# Nanobody design against a DUF86 domain-containing protein from Methanoregula sp.

The binder covers a mostly helical face of the target, a DUF86 domain-containing protein from Methanoregula sp. Leucine and methionine side chains give this face a hydrophobic middle, with polar and charged residues around it.

Target sequence: MSGRNTLELIHGILTEITKVSRLIEGYQYEDFYRDEQTYTMVTGCIRNLDTMARQMPTIIQVKYALLPWKELAALEEEVAHADTVTRPGVIWRICTETLPRIQPLVENLIEELEK

Starting nanobody: QVQLVESGGGSVQAGGSLRLSCAASGSISSIFLMAWFRQAPGKGREGVAVIFKGKPIYDAVKGRFTISQDNAKNTLYLQMNSLKPEDTAMYYCAATTRSSLSSAVDDAAEYDYWGQGTQVTVSS

Folding the sequences together gives this model.
């Protein structure tokens, strides 16, 4: 696996996190679950994050273990295990708590790899 | 069906600015996403900026380009500042009416409607 593919995956992860932040900017939970189009876009971003985390080579995950690779790779499963009543709340927590916590870790990794 | 017509392209010296416009017509109420793409010679189409419900959600050019939209005129804009020779490309307006995406918003495969393109040339 080339280092170029690894860096591309990491940038892709940041891109999806940033899209989520922009999609929900200015929203409260009620705004989010009532906006079917935004909800659909956010779920797509979560699926992409899960996919990219699963594509990350194990050697990179071990080397940069401060990033929660397993948490990222479990996002779609977490959403899928929620029932229909609780699922929007699970997605909202991912958008407003999980991804903002992870974002600076990804930014720092990109900075380290590009130095 | 959606029709897209770009304008505003041209030649400019490095450091200059251009504003691209894209007039949308037809079934425009069906549009889910609009975007600007570019294609340099010998390369594939690269997503430049994407807008969703008035919100810019993707930007490849790190703040030098600003996507915006005027819903009253059904027009999409790309304000291009601090232009560099590497920005030289054919610029395309694109739209999709699909509300469920199979790929990333910056992937050309997600877009069903395309304009003919407008050439932007930046000389040093």
């Amino acid at each position: 696996m080339s280092g170029r593919n690894t860096l591309e995956l990491i940038h892709g992860i940041l891109t999806e996190i940033t899209k989520v932040s922009r999609l929900i900017e200015g929203y409260q939970y009620e705004d989010f679950y009532r906006d079917e189009q935004t909800y659909t876009m956010v779920t797509g971003c979560i699926r992409n994050l899960d996919t990219m985390a699963r594509q990350m080579p194990t050697i990179i995950q071990v080397k940069y273990a401060l990033l929660p690779w397993k948490e990222l790779a479990a996002l779609e499963e977490e959403v899928a295990h929620a029932d229909t009543v609780t699922r929007p709340g699970v997605i909202w927590r991912i958008c407003t708590e999980t991804l903002p916590r992870i974002q600076p870790l990804v930014e720092n990794l990109i900075e380290e790899l590009e130095k | 069906q959606v029709q897209l017509v770009e304008s505003g392209g041209g030649s400019v010296q490095a450091g200059g600015s251009l504003r691209l416009s894209c007039a949308a017509s037809g079934s425009i109420s069906s549009i889910f996403l609009m975007a600007w793409f570019r294609q340099a010679p010998g390369k594939g189409r690269e997503g430049v900026a994407v807008i969703f419900k008035g919100k810019p959600i993707y930007d490849a050019v790190k703040g030098r380009f600003t996507i915006s939209q005027d819903n009253a005129k059904n027009t999409l804009y790309l304000q291009m500042n601090s232009l560099k020779p590497e920005d030289t490309a054919m610029y395309y307006c694109a739209a999709t009416t699909r509300s469920s995406l199979s790929s990333a918003v910056d992937d050309a495969a997600e877009y069903d409607y395309w304009g003919q393109g407008t050439q932007v040339t930046v000389s040093s």

Numbering runs sequentially along each chain and follows no antibody scheme. Every structure here is a model, and every verdict on binding comes from computation rather than measurement.

At the start, the binder's CDR2 lies across target L23, Q37, T38 and M41 and reaches out to T15 and D35. CDR1 meets target Q37 and M41, while CDR3 meets M41 and K19. Each step makes substitutions in the incumbent, the best design so far, and is compared with it.

Step 1. Y58E, in CDR2, leaves computed binding about level. The tyrosine rests against target T15, whereas the glutamate forms a salt bridge with target K19, and binder S103 gains hydrogen bonds to target K19 and N48. A charge pair seems to be a fair exchange for ring packing here, but no more than that. The incumbent keeps Y58.

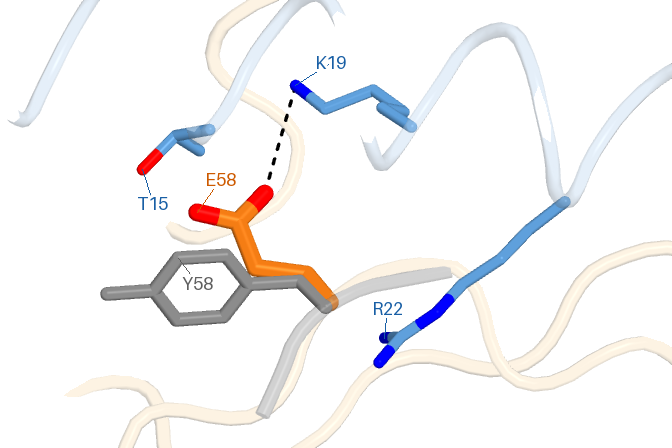
Y58E beside target T15, K19 and R22, with the old side chain in gray, the new one in orange and target residues in blue. Throughout, dashed lines are the polar contacts of just the one model drawn; the text goes by what most predictions agree on, which may be fewer bonds.

Step 2. With F52L, also in CDR2, computed binding goes down sharply. The phenylalanine lies against target L23, Q37, T38 and M41, and the leucine variant cannot be placed reliably on the target. Leucine is hydrophobic too, so the likely loss is the broad, flat ring that spans these residues. F52 stays.

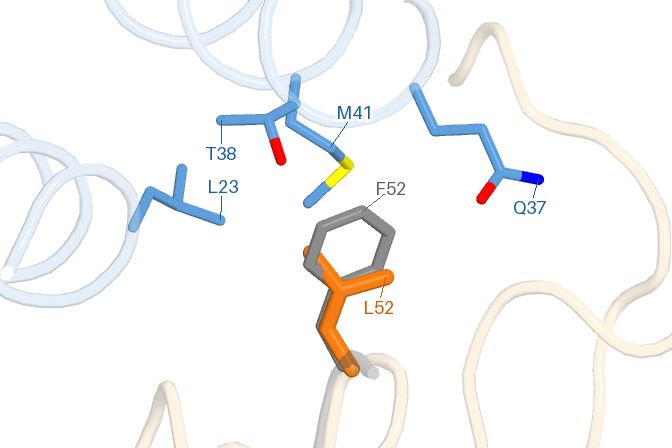
F52L laid onto the earlier design's pose, with target L23, Q37, T38 and M41.

Step 3. K55Y brings a large drop in computed binding. This CDR2 lysine donates a hydrogen bond to the backbone of target L23, and with tyrosine the binder's position becomes uncertain. A flexible chain ending in an amine can plausibly reach a backbone carbonyl that a rigid ring cannot. The lysine is retained.

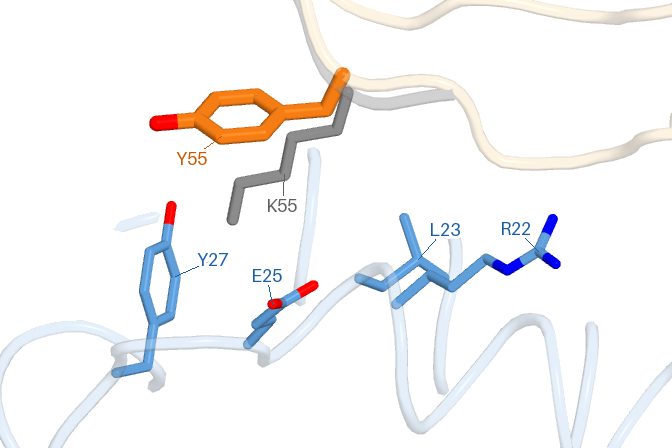
K55Y laid onto the earlier design's pose, with target R22, L23, E25 and Y27.

Step 4. S100D, in CDR3, makes no real difference to computed binding. Neither serine nor aspartate holds a lasting contact with the target in this design. Nearby, binder S103 gains hydrogen bonds to target K19 and N48 while binder L101 leaves target M41, shifts that may offset each other. The incumbent is unchanged.

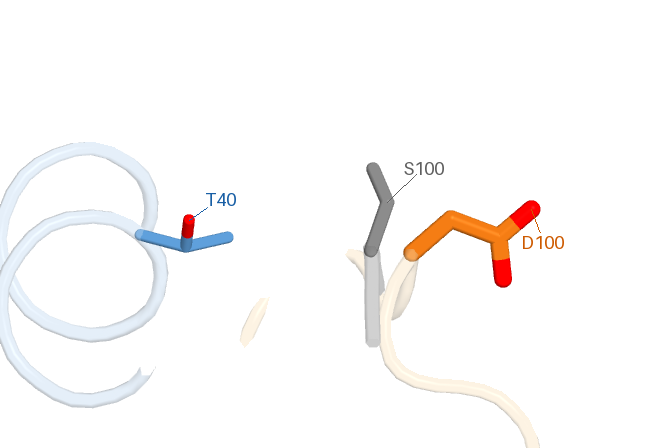
S100D near target T40.

Step 5. Computed binding falls steeply with Y58G/D59N in CDR2. Beforehand, Y58 rests on target T15 and D59 grazes target R22; afterwards there is no trustworthy model of the complex. Glycine removes a side chain and loosens the backbone, while asparagine removes a negative charge near an arginine. Either could be responsible, and neither is carried forward.

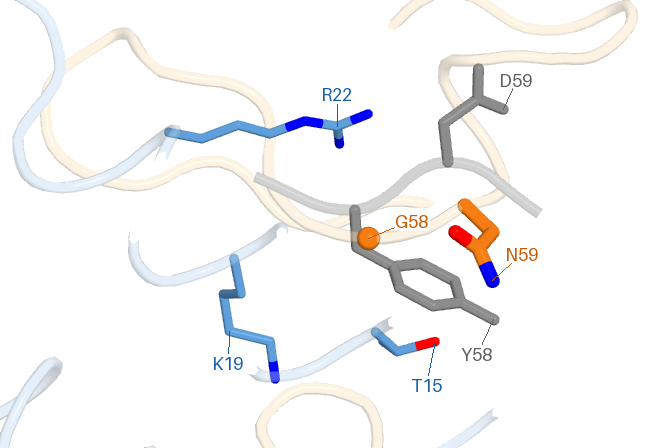
Y58G/D59N with target T15, K19 and R22.

Step 6. D59E holds computed binding roughly steady. The aspartate's faint contact with target R22 gives way to no persistent contact at all. That particular touch appears dispensable, although this substitution keeps the charge and so does not test it. D59 remains.

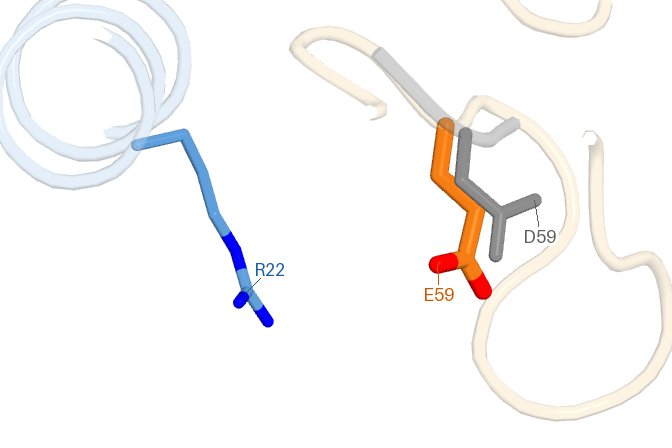
D59E near target R22.

Step 7. S99N/A104Q, both in CDR3, sends computed binding up. S99 only brushes target T40, whereas N99 settles against it. A104 skims target E16, K19 and N48, and Q104 skims only N48. Between them, the backbones of binder S102 and S103 gain hydrogen bonds to target N48 and K19 respectively, and S103 also bonds to the backbone of target M41, while binder L101 loses its packing with M41. The loop seems to sit better as a whole, but the credit cannot be divided between the substitutions. This design becomes the incumbent.

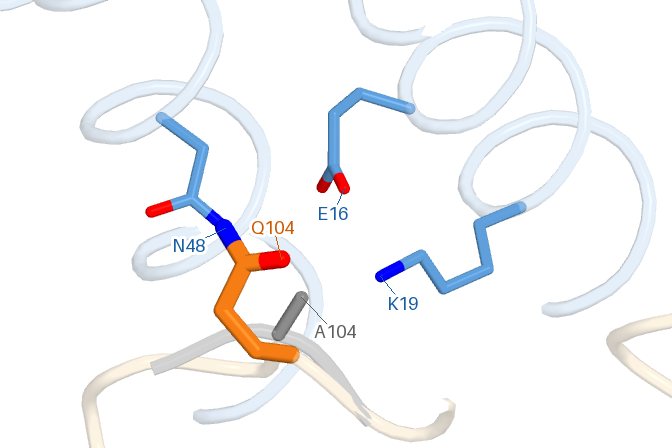
A104Q with target E16, K19 and N48.

Step 8. Under F32I/I57Y, computed binding goes far down. In the incumbent, F32 of CDR1 lies on target Q37 and M41, and I57 of CDR2 lies on target L23. The variant has no dependable placement. Tyrosine may be too bulky beside L23, or isoleucine may fit poorly at 32, and the pair does not show which. Both are dropped.

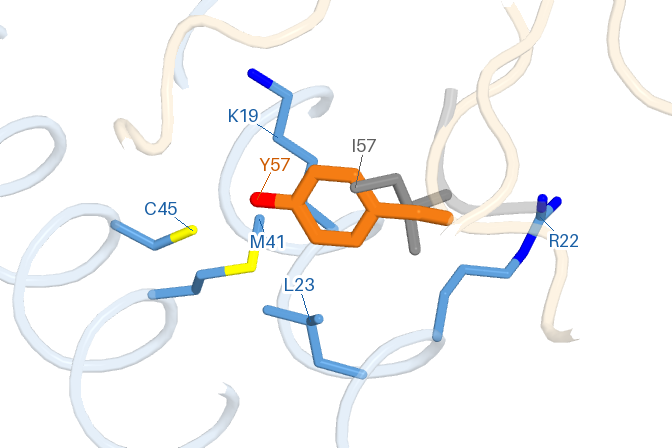
I57Y with target K19, R22, L23, M41 and C45.

Step 9. F32V raises computed binding. The ring's packing with target Q37 and M41 shrinks to a light touch on Q37. In CDR3, N99 trades its packing with target T40 for a hydrogen bond to Q37, and S103 bonds to target N48 in place of the M41 backbone. Binder L101 loses a backbone hydrogen bond to target R47. These exchanges do not clearly explain the gain, though a smaller residue may give CDR3 room. Since the ring is dispensable, I57Y becomes the likelier culprit in step 8, although isoleucine at 32 is never tested alone. V32 joins the incumbent.

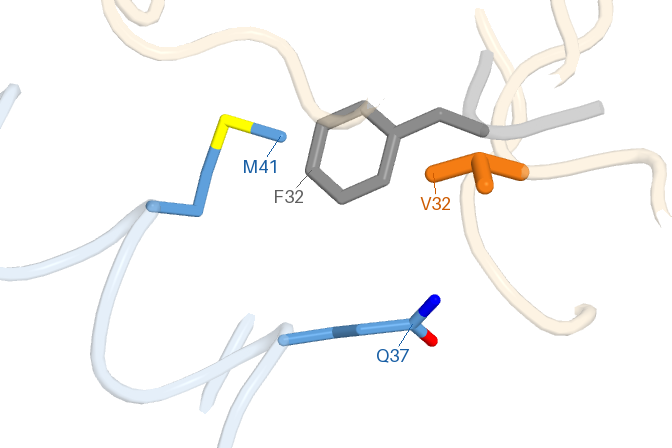
F32V with target Q37 and M41.

Step 10. Computed binding goes up with L101R in CDR3. The leucine makes only glancing contact with target T40, G44 and R47, while R101 hydrogen-bonds to R47 through its own backbone. Binder S103 regains its bond to the backbone of target M41 and nestles against target C45; the bonds from binder N99 to target Q37 and from S103 to target N48 disappear. The arginine forms no salt bridge, so the benefit probably lies in how the loop sits. R101 is carried forward.

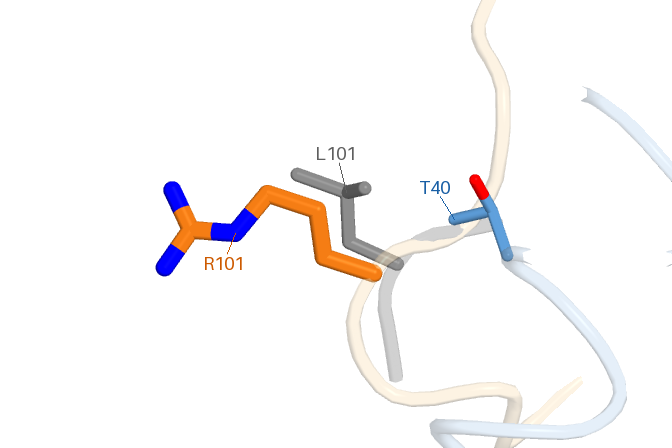
L101R near target T40.

Step 11. S103D, in CDR3, lowers computed binding by a wide margin. The serine fits closely against target M41, G44 and C45, bonding to the M41 backbone and, through its own backbone, to target K19. Aspartate merely leans on target N48. Binder S102 moves in toward target K19, M41 and C45 but gives up its bond to N48, while binder S100 loses target M41 and binder R101 loses target R47. A larger, charged group that cannot donate a hydrogen bond apparently does not fit the serine's niche and displaces the loop. S103 stays.

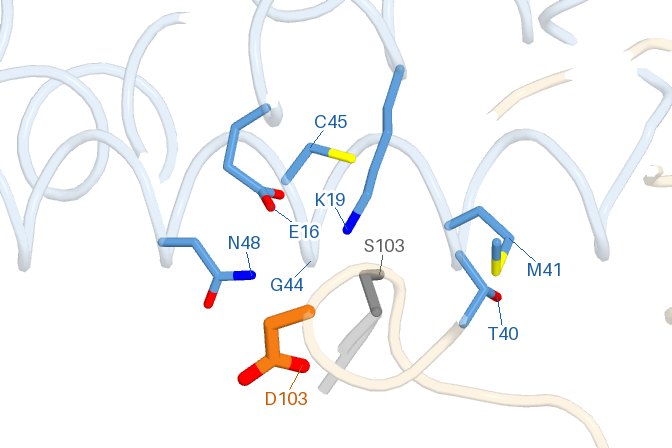
S103D with target E16, K19, T40, M41, G44, C45 and N48.

Step 12. E110D, later in CDR3, takes computed binding down. Neither residue has a sustained contact with the target, yet binder S100 and S103 lose their packing with target M41, and S103 also loses target C45. The effect is presumably indirect, with the longer glutamate helping to hold the loop's shape. The incumbent retains E110.

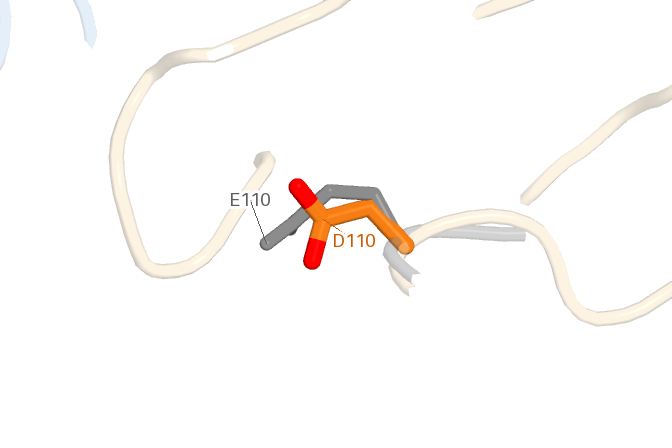
E110D, with no target residue close enough to be drawn.

Step 13. Computed binding declines with P56F in CDR2. Proline hardly meets target R22, whereas F56 makes a backbone hydrogen bond to it, but binder K53 loses its hydrogen bond to target Q37. Proline restricts the backbone and may keep the neighbouring residues aligned, which the new bond does not appear to make up for. P56 is kept.

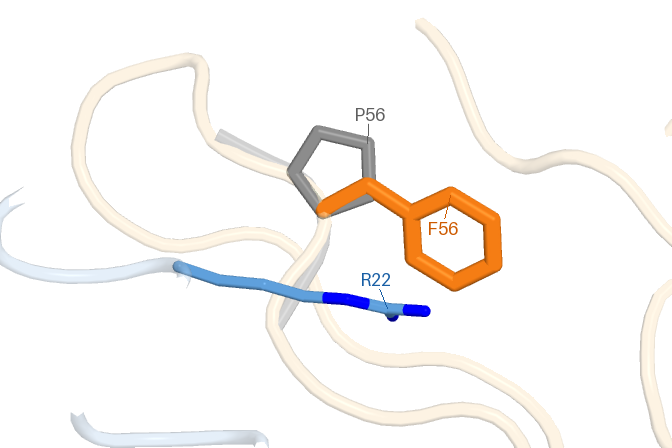
P56F near target R22.

Step 14. L33M, in CDR1, leaves computed binding much as it is. Leucine sits against target M41, and methionine touches it only lightly. Binder V32 closes on target Q37, while binder S103 loses its packing with M41. A flexible hydrophobic side chain of similar size seems acceptable but offers no advantage, so L33 remains.

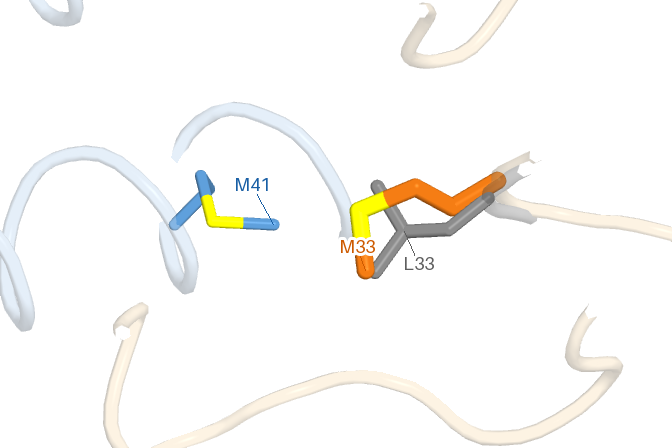
L33M with target M41.

Step 15. K53D, in CDR2, causes a major fall in computed binding. The lysine forms a salt bridge with target D35 and both hydrogen-bonds to and lies along target Q37. With aspartate, no convincing bound arrangement emerges. The reversal would put like charges together and remove the reach needed for Q37, which probably accounts for the loss. The incumbent stands.

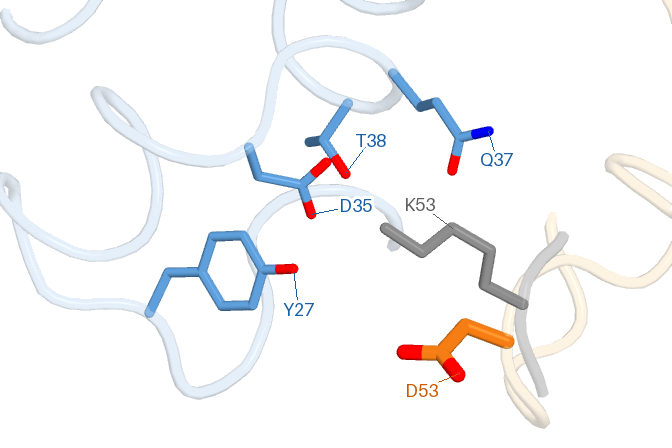
K53D laid onto the earlier design's pose, with target Y27, D35, Q37 and T38.

Step 16. With I57V, in CDR2, computed binding goes down heavily. Isoleucine contacts target R22 and L23, while valine keeps only L23; binder V105 picks up target K19. The drop is larger than these changes would suggest, but it implies a close fit in which one methyl group matters. I57 stays.

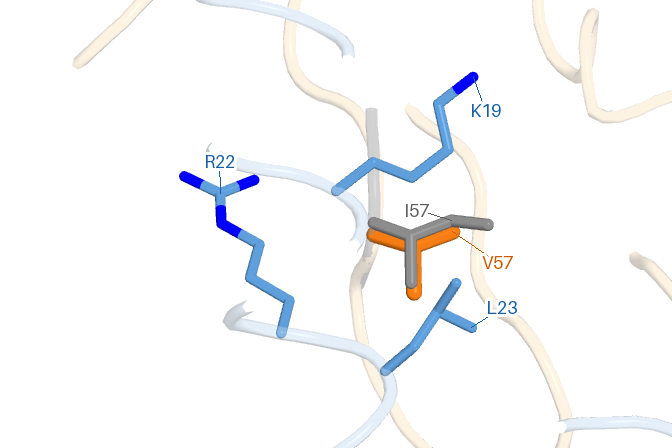
I57V with target K19, R22 and L23.

Step 17. L33F, in CDR1, cuts computed binding severely. The ring contacts target M41 as leucine does, but binder F52 and S100 lose their hold on M41, and binder R101 loses its bond to target R47. New hydrogen bonds from binder N99 to target Q37 and from binder S103 to target N48 do not compensate. Given that methionine is tolerated, the rigid, bulky ring probably crowds its neighbours off M41. L33 is retained.

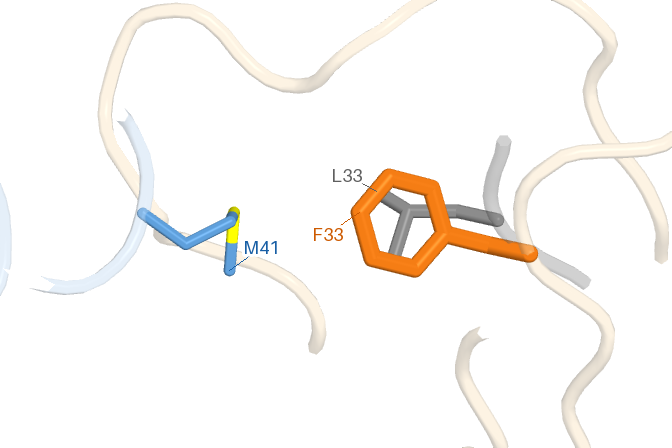
L33F with target M41.

The best design is the incumbent from step 10, carrying F32V/S99N/L101R/A104Q. Its computed binding is far above that of the starting nanobody, and its interface is predicted with confidence.

Final nanobody: QVQLVESGGGSVQAGGSLRLSCAASGSISSIVLMAWFRQAPGKGREGVAVIFKGKPIYDAVKGRFTISQDNAKNTLYLQMNSLKPEDTAMYYCAATTRNSRSSQVDDAAEYDYWGQGTQVTVSS

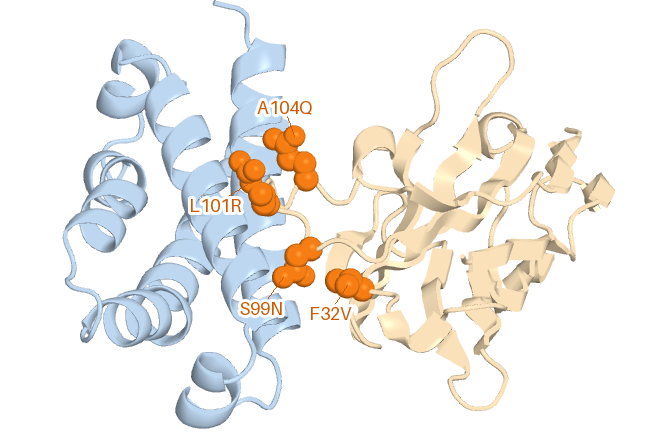
The whole final complex, with the target in pale blue, the binder in pale orange and the side chains that differ from the start as orange spheres.

The predictions favor a binder that encloses target M41, using L33, F52, S100, S103 and V105, without crowding it. CDR2 does best as it starts: an aromatic ring at 52 across target L23, Q37, T38 and M41, lysine at 53 for target D35 and Q37, and lysine at 55 for the backbone of target L23 and E25. It also favors proline at 56 and isoleucine at 57 against target R22 and L23. In CDR1, valine is preferred to phenylalanine at 32, and 33 suits a medium-sized, non-aromatic hydrophobic residue.

In CDR3, the models favor N99 together with Q104, arginine at 101 and a small hydroxyl side chain at 103. This arrangement lets the loop's backbone bond to target K19, R47 and N48, with E110 apparently supporting it from a distance. Glutamate is tolerated at 58 or 59, as is aspartate at 100, though each is tested only in the starting design. The predictions argue against aspartate at 53 or 103, a ring at 33, 55 or 56, smaller side chains at 52, 57 or 110, and the pairs Y58G/D59N and F32I/I57Y.